Substitutions in a minibinder against a DUF192 protein

The target is a DUF192 domain-containing protein from Methanococcus voltae.

Target sequence: MSNSNKDCFEDNYYKILDDNILNNEFPKVTIFDNLMENNVKNDINNNKTLKINGKNFKVLYASNFVDRALGLMFRDINYDEALVFKYIFRKIHVHTCFMKYPIYIIFLNDDKVVDFTYLKPWSTYQSKEYSNMMVEFKDASLKN

Starting minibinder: HKRIKKIAKLIKEVKDIIKKLKKIPKKERIEFMKAMIKAIQYVLDNPDDFDGLDELVIEFLQYALEYLKKQLKKIEKKQ

The two are predicted to dock like this:
């Protein structure tokens, strides 16, 4: 039994994300964590996830000062993980210096997606709209 | 001394990047190094525009910029 069908689904997923960027469309994001004041007592596992275009991602917060400063510089995350940054409402300016892979970045005003981009390593980008949260995740279609 | 150890680790990562770049053709290597320099310079020239730039990161970026510029000059002189 080959994995070709599973690989096709992942390739389509990232192809759709690329089409979203080209067409100035935003992915659909559903947030299941405490960031949106969810009922914490109903979440016994205390697992924080979000869903992007139907795919579940495990949330990693950039919560301490060093994690916020370094981001994904010289680091790696799994293809089912997303690094989440929260900040004071602004047009945030990000860089990918010293990153080893490209990333998708979703910018949110609370739970509303307001900007979406794809950055190669050694690039900079300023969000087109004001936001207070961004979500960074990898492009699994570039495996090998 | 804790700060110095952390900077030394980051500097080692920069040197490893340069070492890996030797595996690609010279023209592409120069182009990539110029892109790296441009990106770092832009961040350092606009520090208030970027969140998370504490003193440690700024010191590291300054070192990395100077190191990359020196390496680029060496490669271009061999032409």
């Amino acid at each position: 039994m080959s994995n070709s069908n599973k690989d096709c689904f992942e390739d389509n997923y990232y192809k759709i994300l690329d089409d979203n960027i080209l067409n100035n469309e935003f992915p659909k994001v559903t947030i299941f964590d405490n960031l949106m004041e969810n009922n914490v007592k109903n979440d016994i596992n205390n697992n924080k996830t979000l869903k992007i275009n139907g795919k579940n991602f495990k949330v990693l917060y950039a919560s301490n000062f060093v994690d916020r400063a370094l981001g994904l510089m010289f680091r790696d995350i799994n293809y089912d993980e997303a690094l989440v940054f929260k900040y004071i409402f602004r047009k945030i300016h990000v860089h990918t210096c010293f990153m080893k892979y490209p990333i998708y970045i979703i910018f949110l005003n609370d739970d509303k997606v307001v900007d979406f981009t794809y950055l190669k390593p050694w690039s900079t980008y300023q969000s087109k709209e004001y936001s207070n949260m961004m979500v960074e995740f990898k492009d699994a279609s570039l495996k090998n | 001394h804790k700060r110095i150890k952390k900077i030394a680790k980051l500097i080692k990562e920069v040197k490893d990047i340069i070492k890996k770049l030797k595996k690609i053709p010279k023209k592409e290597r120069i182009e990539f190094m110029k892109a790296m320099i441009k990106a770092i310079q832009y961040v350092l020239d606009n520090p208030d525009d970027f969140d998370g730039l504490d003193e440690l990161v700024i010191e590291f970026l300054q070192y990395a910029l100077e190191y990359l510029k020196k390496q680029l000059k060496k490669i271009e002189k061999k032409q």

All structures and binding effects described here are predicted by computer, and none has been measured.

Q: The starting binder has no reliable placement on the target. What does I17Y/F32Y, in its first and second helices, do?

A: Computed binding goes up, and this mutant becomes the parent sequence. Y17 nestles among target F74, F98, K100 and W122, hydrogen bonding to W122 and the M99 backbone. Y32 also touches and hydrogen bonds to target W122. Tyrosine probably suits this aromatic patch by combining a ring with a polar tip.

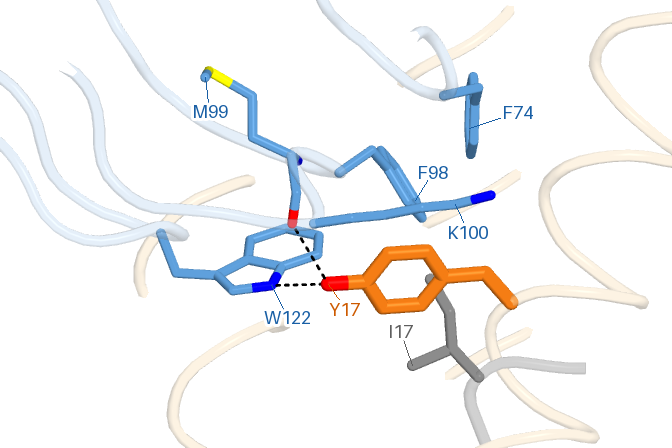
I17Y beside target F74, F98, M99 and W122, with the old side chain gray, the new one orange and target residues blue. Here and below, any dashes link polar atoms that lie close in one sampled model; some don't hold up in repeat predictions, and the text doesn't count them.

Q: Binder V43 touches target H95, loop residue D51 forms a salt bridge with target R90, and F60 in the third helix meets target M73, F74 and F98. How does V43A/D51E/F60Y fare?

A: It is predicted to be severely damaging. The binder no longer docks convincingly, leaving no contacts to show which substitution is responsible.

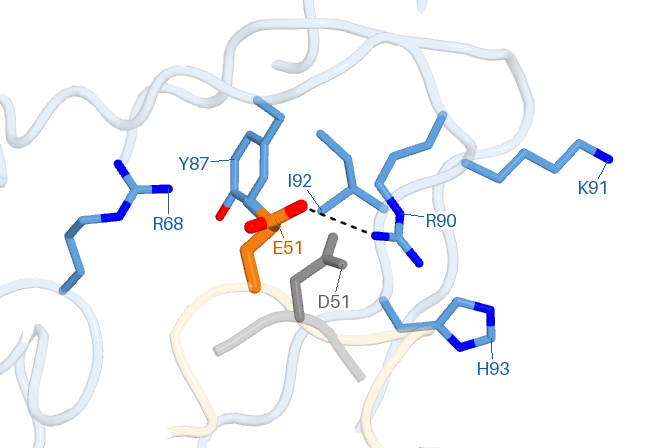
D51E with target Y87, R90 and H93.

Q: Binder Y42 rests on target T124, and F60 on target M73, F74 and F98. What about Y42H/F60W?

A: The modelled interface deteriorates. H42 still reaches T124, but W60 finds no lasting contact, suggesting that tryptophan's larger ring fits poorly here.

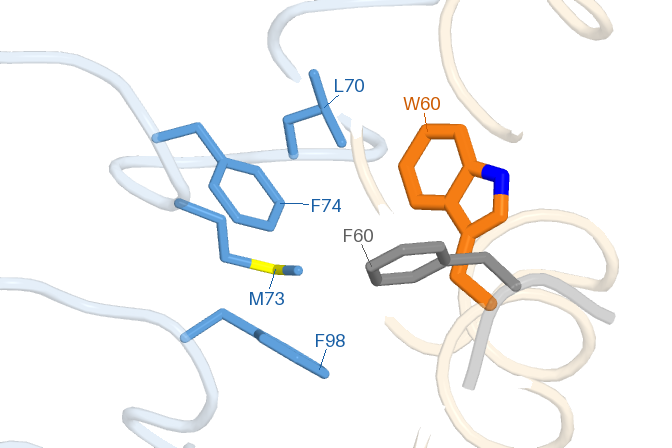
F60W with target M73, F74 and F98.

Q: In the binder's loop, D51 contacts target Y87 and R90, while D54 grazes target A69. What if D51Q/D54N removes both charges?

A: This is predicted to be advantageous, and both substitutions are kept. Q51 gives up the salt bridge but adds target I92 and H93, hydrogen bonding to the latter's backbone. N54 lies against target F65. Neutral amides may be easier than acids to bury here.

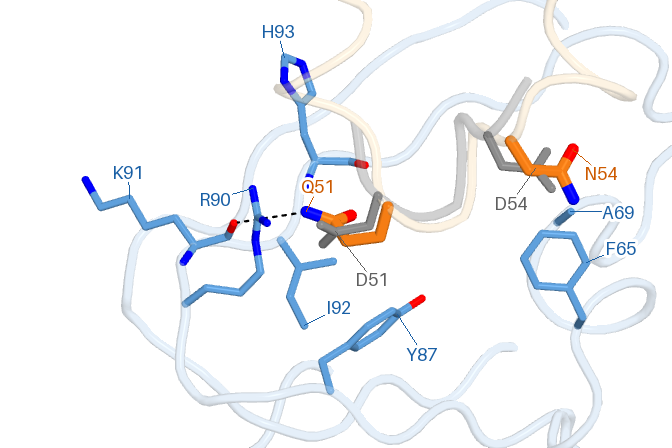
D51Q/D54N with target F65, R90, I92 and H93.

Q: Binder E13 touches target F74, one helical turn from Y17 and its hydrogen bonds. What happens when E13Y/Y17I moves the tyrosine?

A: Computed binding goes down. Y13 reaches target F74, F98 and K100, while I17 holds only F98. Neither replaces the hydrogen bonds, which may explain the loss.

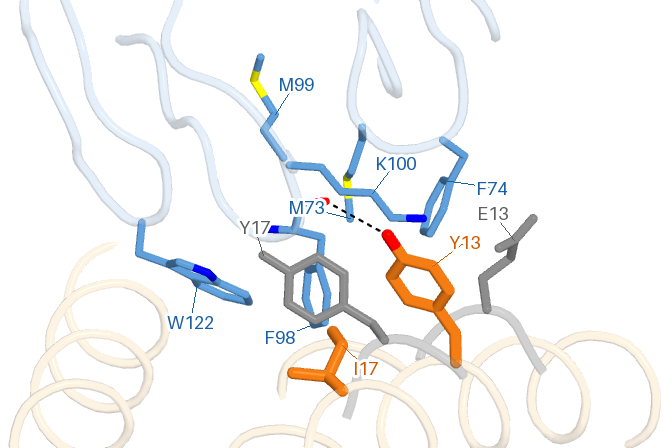
E13Y/Y17I with target F74, F98, K100 and W122.

Q: Binder V43 sits on target H95, and L61 in the third helix only brushes target M73 and F98. What comes of enlarging both with V43L/L61F?

A: The modelled interface improves, giving a new parent sequence. L43 contacts target H95 and C97, and F61 covers those two plus M73 and F98. Together they appear to fill vacant space.

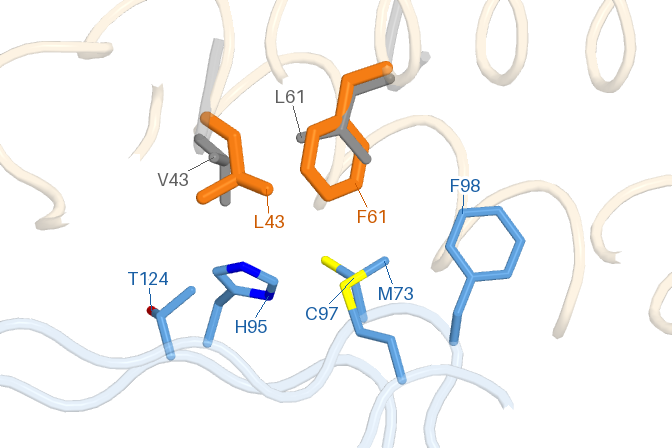
V43L/L61F with target M73, H95, C97 and F98.

Q: Binder Y17 bonds to target M99 and W122, F50 lies across target H93, V94, H95 and T124, and F60 meets target M73, F74 and F98. How does Y17F/F50Y/F60L compare?

A: It is inferior by the score. F17 lacks the hydroxyl for those bonds, Y50 loses H95, and L60 retains only F74. Any of these losses could contribute.

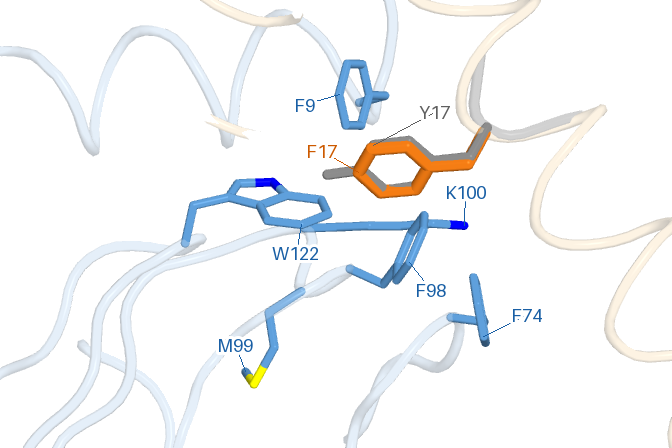
Y17F with target F98, M99, K100 and W122, the old binder overlaid on the new pose.

Q: Along the binder's first helix, I4 has no stable partner, E13 touches target F74, and V14 touches target F98. What does I4A/E13M/V14A do?

A: It is predicted to be helpful, and all three substitutions carry forward. M13 stays on F74, A14 meets both F74 and F98, and A4 stays off the target. A smaller residue at 14 and an uncharged one at 13 may let the helix settle against these rings.

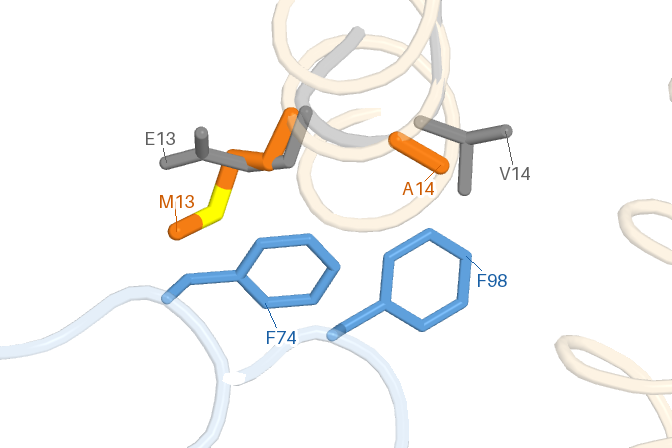
E13M/V14A with target F74 and F98, the old binder overlaid on the new pose.

Q: Binder K20 sits near the similarly charged target K100, while K23 has no regular contact. Does K20H/K23H matter?

A: It is predicted to be harmless but no real gain, so the parent sequence stays. Neither histidine engages the target, and the lysine repulsion may have cost little.

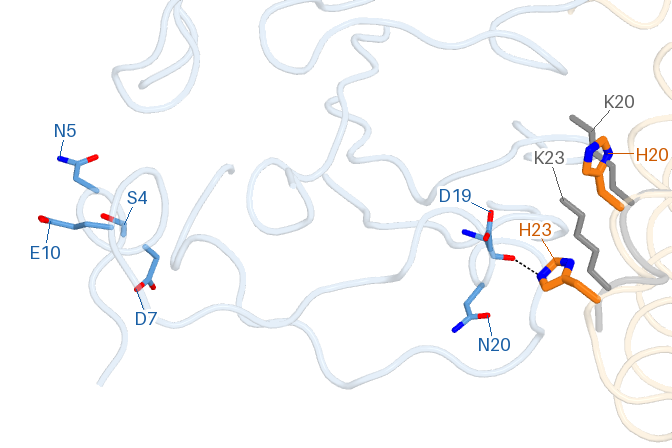
K20H/K23H with target D7, E10 and D19.

Q: Binder V57 in the third helix skims target A69 and L70, while K6, I11 and E31 make no persistent contact. What about K6M/I11M/E31K/V57M?

A: Computed binding goes up, and this becomes the parent sequence. M57 lies against target A69, L70 and M73, M6 grazes target V66, and M11 and K31 remain unengaged. Binder Q51 also gains a backbone-to-backbone hydrogen bond with target H93. The reach of M57 into a nonpolar patch is a plausible cause, though it is not tested alone.

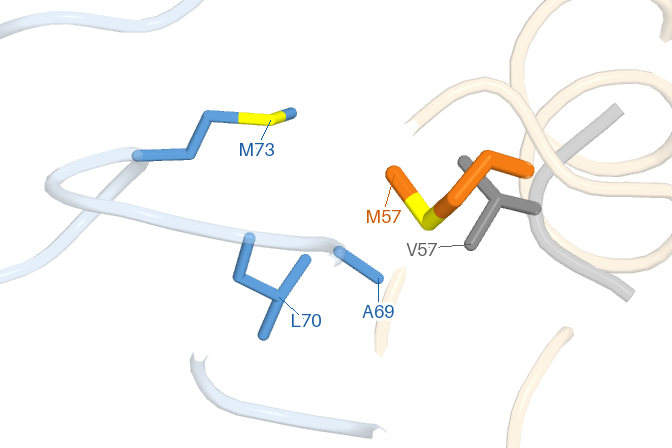
V57M with target A69, L70 and M73.

Q: Binder Y17 sits among target Y13, F74, F98, M99 and W122, and F61 covers target M73, H95, C97 and F98. What follows from Y17D/F61L?

A: The modelled interface deteriorates sharply, and the binder shifts. D17 forms a salt bridge with target K100, while L61 scarcely reaches F98. A charge pair seems a poor exchange for well-seated rings.

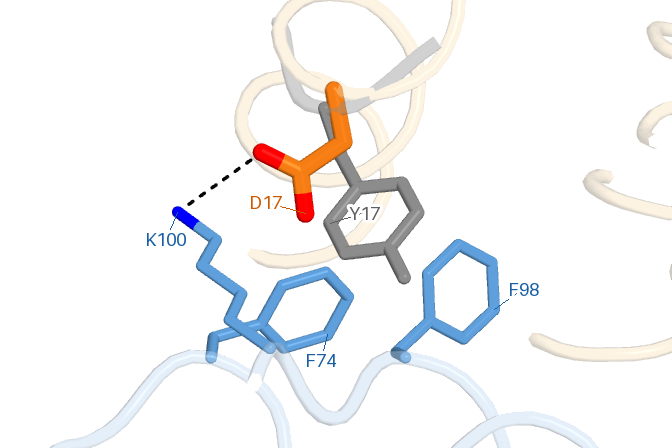
Y17D with target F74, F98 and K100, the old binder overlaid on the new pose.

Q: Binder A14 lies against target F74 and F98, while Y32 now only brushes target Y14. How does A14L/Y32L fare?

A: It is predicted to be harmful. L14 loses F74, L32 just reaches target W122, and binder Y17 no longer rests against target M99. Leucine at 14 may wedge the helix away.

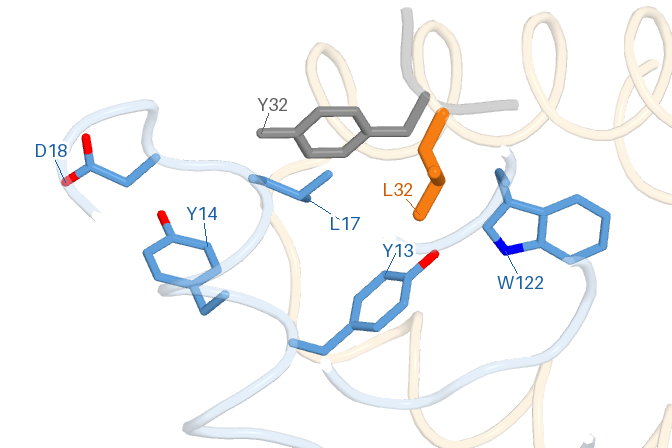
Y32L with target Y13, Y14 and W122.

Q: Binder Y17 and I40 both touch target W122, and loop residue D49 hydrogen bonds to target H93. What does Y17H/I40K/D49M do?

A: Computed binding goes down steeply, and no dependable placement remains. A shorter ring, a charge beside tryptophan and a lost polar partner are all possible causes, but there are no contacts to distinguish them.

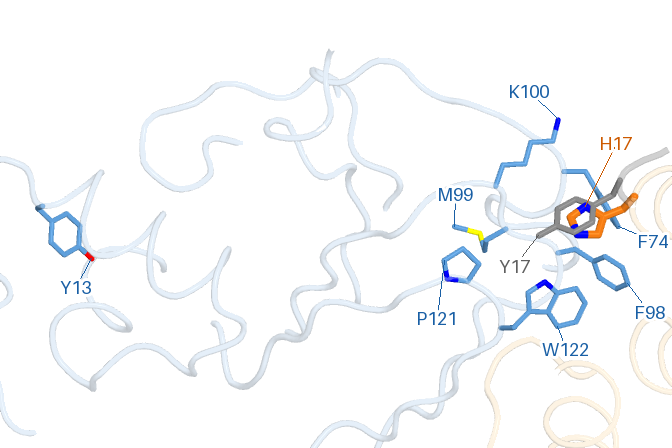
Y17H with target F74, F98, M99 and W122.

Q: Binder A14 meets target F74 and F98, Y32 grazes target Y14, and F61 spans target M73, H95, C97 and F98. What about A14L/Y32N/F61Y?

A: This mutant is far inferior by the score. Y61 hydrogen bonds to H95 but loses C97, L14 again loses F74, and N32 is disengaged. Since A14L/Y32L suffers less, the extra cost probably comes from N32, Y61 or both.

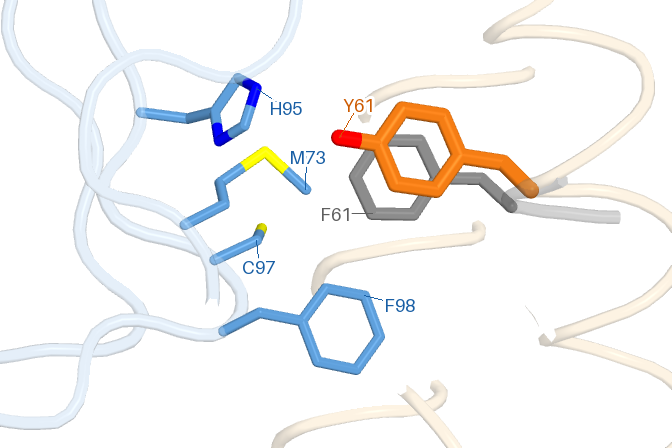
F61Y with target M73, H95, C97 and F98.

Q: Binder Y42 contacts target H93 and T124, and M57 contacts target A69, L70 and M73. How does Y42A/M57F compare?

A: It is predicted to be damaging. A42 holds neither partner, and F57 loses M73. Alanine is probably too short, and a rigid ring may follow this surface less well than methionine.

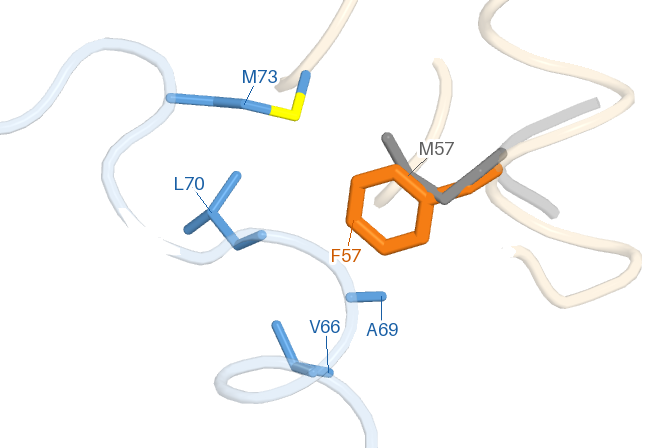
M57F with target A69, L70 and M73.

Q: Binder Y17 bonds to target M99 and W122, and F61 sits by target H95, C97 and F98. What does Y17M/F61L do?

A: Computed binding goes down, and the binder moves. M17 touches target F74, F98 and K100 without hydrogen bonds, and L61 only skims F98. The loss is milder than with Y17D/F61L, which differs only at 17, suggesting that this patch prefers a nonpolar side chain to an acid.

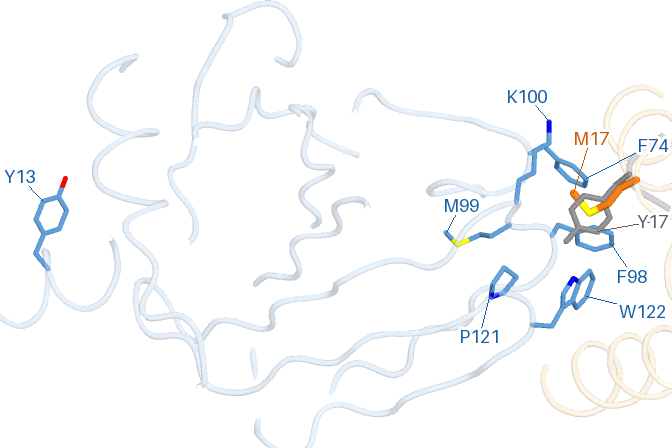
Y17M with target F74, F98, K100 and W122.

Q: In the binder's loops, I24 has no consistent partner, while F50 lies across target H93, V94, H95 and T124. What comes of I24N/F50A?

A: The modelled interface deteriorates. N24 stays off the target, and the binder repositions, putting A50 against target Y87, R90 and I92 and pairing binder D48 with R90. The F50 ring probably helps hold the loop on the target's strands.

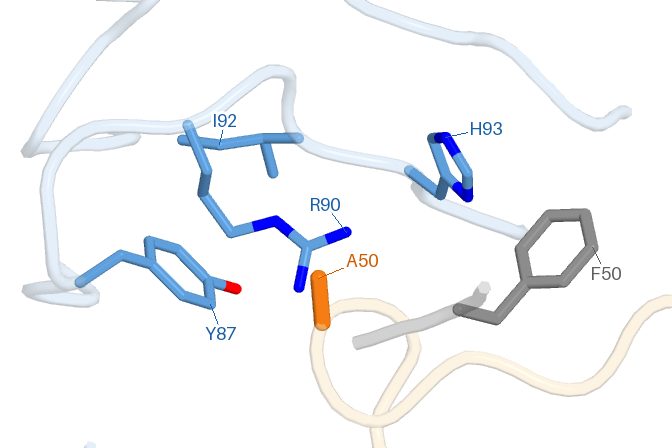
F50A with target Y87, R90, I92 and H93, the old binder overlaid on the new pose.

The best design is the parent sequence reached with K6M/I11M/E31K/V57M. It is far superior to the start by the score, with a confidently predicted interface.

Final sequence: HKRAKMIAKLMKMAKDYIKKLKKIPKKERIKYMKAMIKAIQYLLDNPDDFQGLNELMIEFFQYALEYLKKQLKKIEKKQ

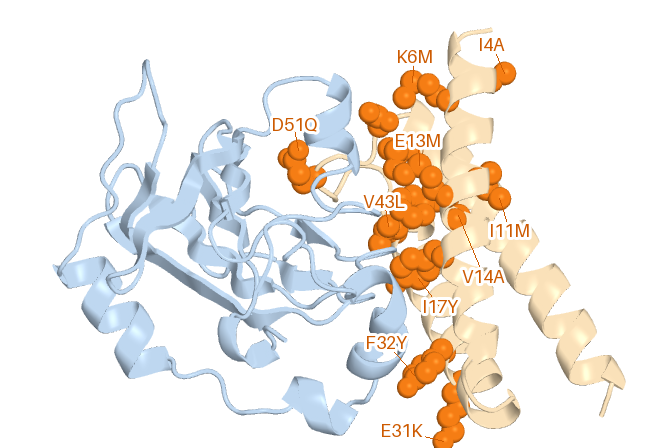
The final complex, with the target pale blue, the binder pale orange and side chains that differ from the start as orange spheres.

The predictions favor a binder that covers target F74, F98 and W122. At binder position 17 they favor tyrosine, which offers both a ring and hydrogen bonds to target M99 and W122, supported by a small alanine at 14, methionine at 13 and phenylalanine at 60. Binder L43 and F61 supply nonpolar bulk around target H95 and C97, while flexible M57 reaches target A69, L70 and M73. Around target H93, the favored arrangement has binder rings at 42 and 50 and hydrogen bonds from D49 and Q51, with neutral N54 on target F65.

The predictions argue against replacing binder Y17, F50, F60 or F61, placing leucine at 14, or introducing charge against the target's aromatic patch. Because every mutant combines substitutions, these preferences are firmer for the combinations than for any single residue.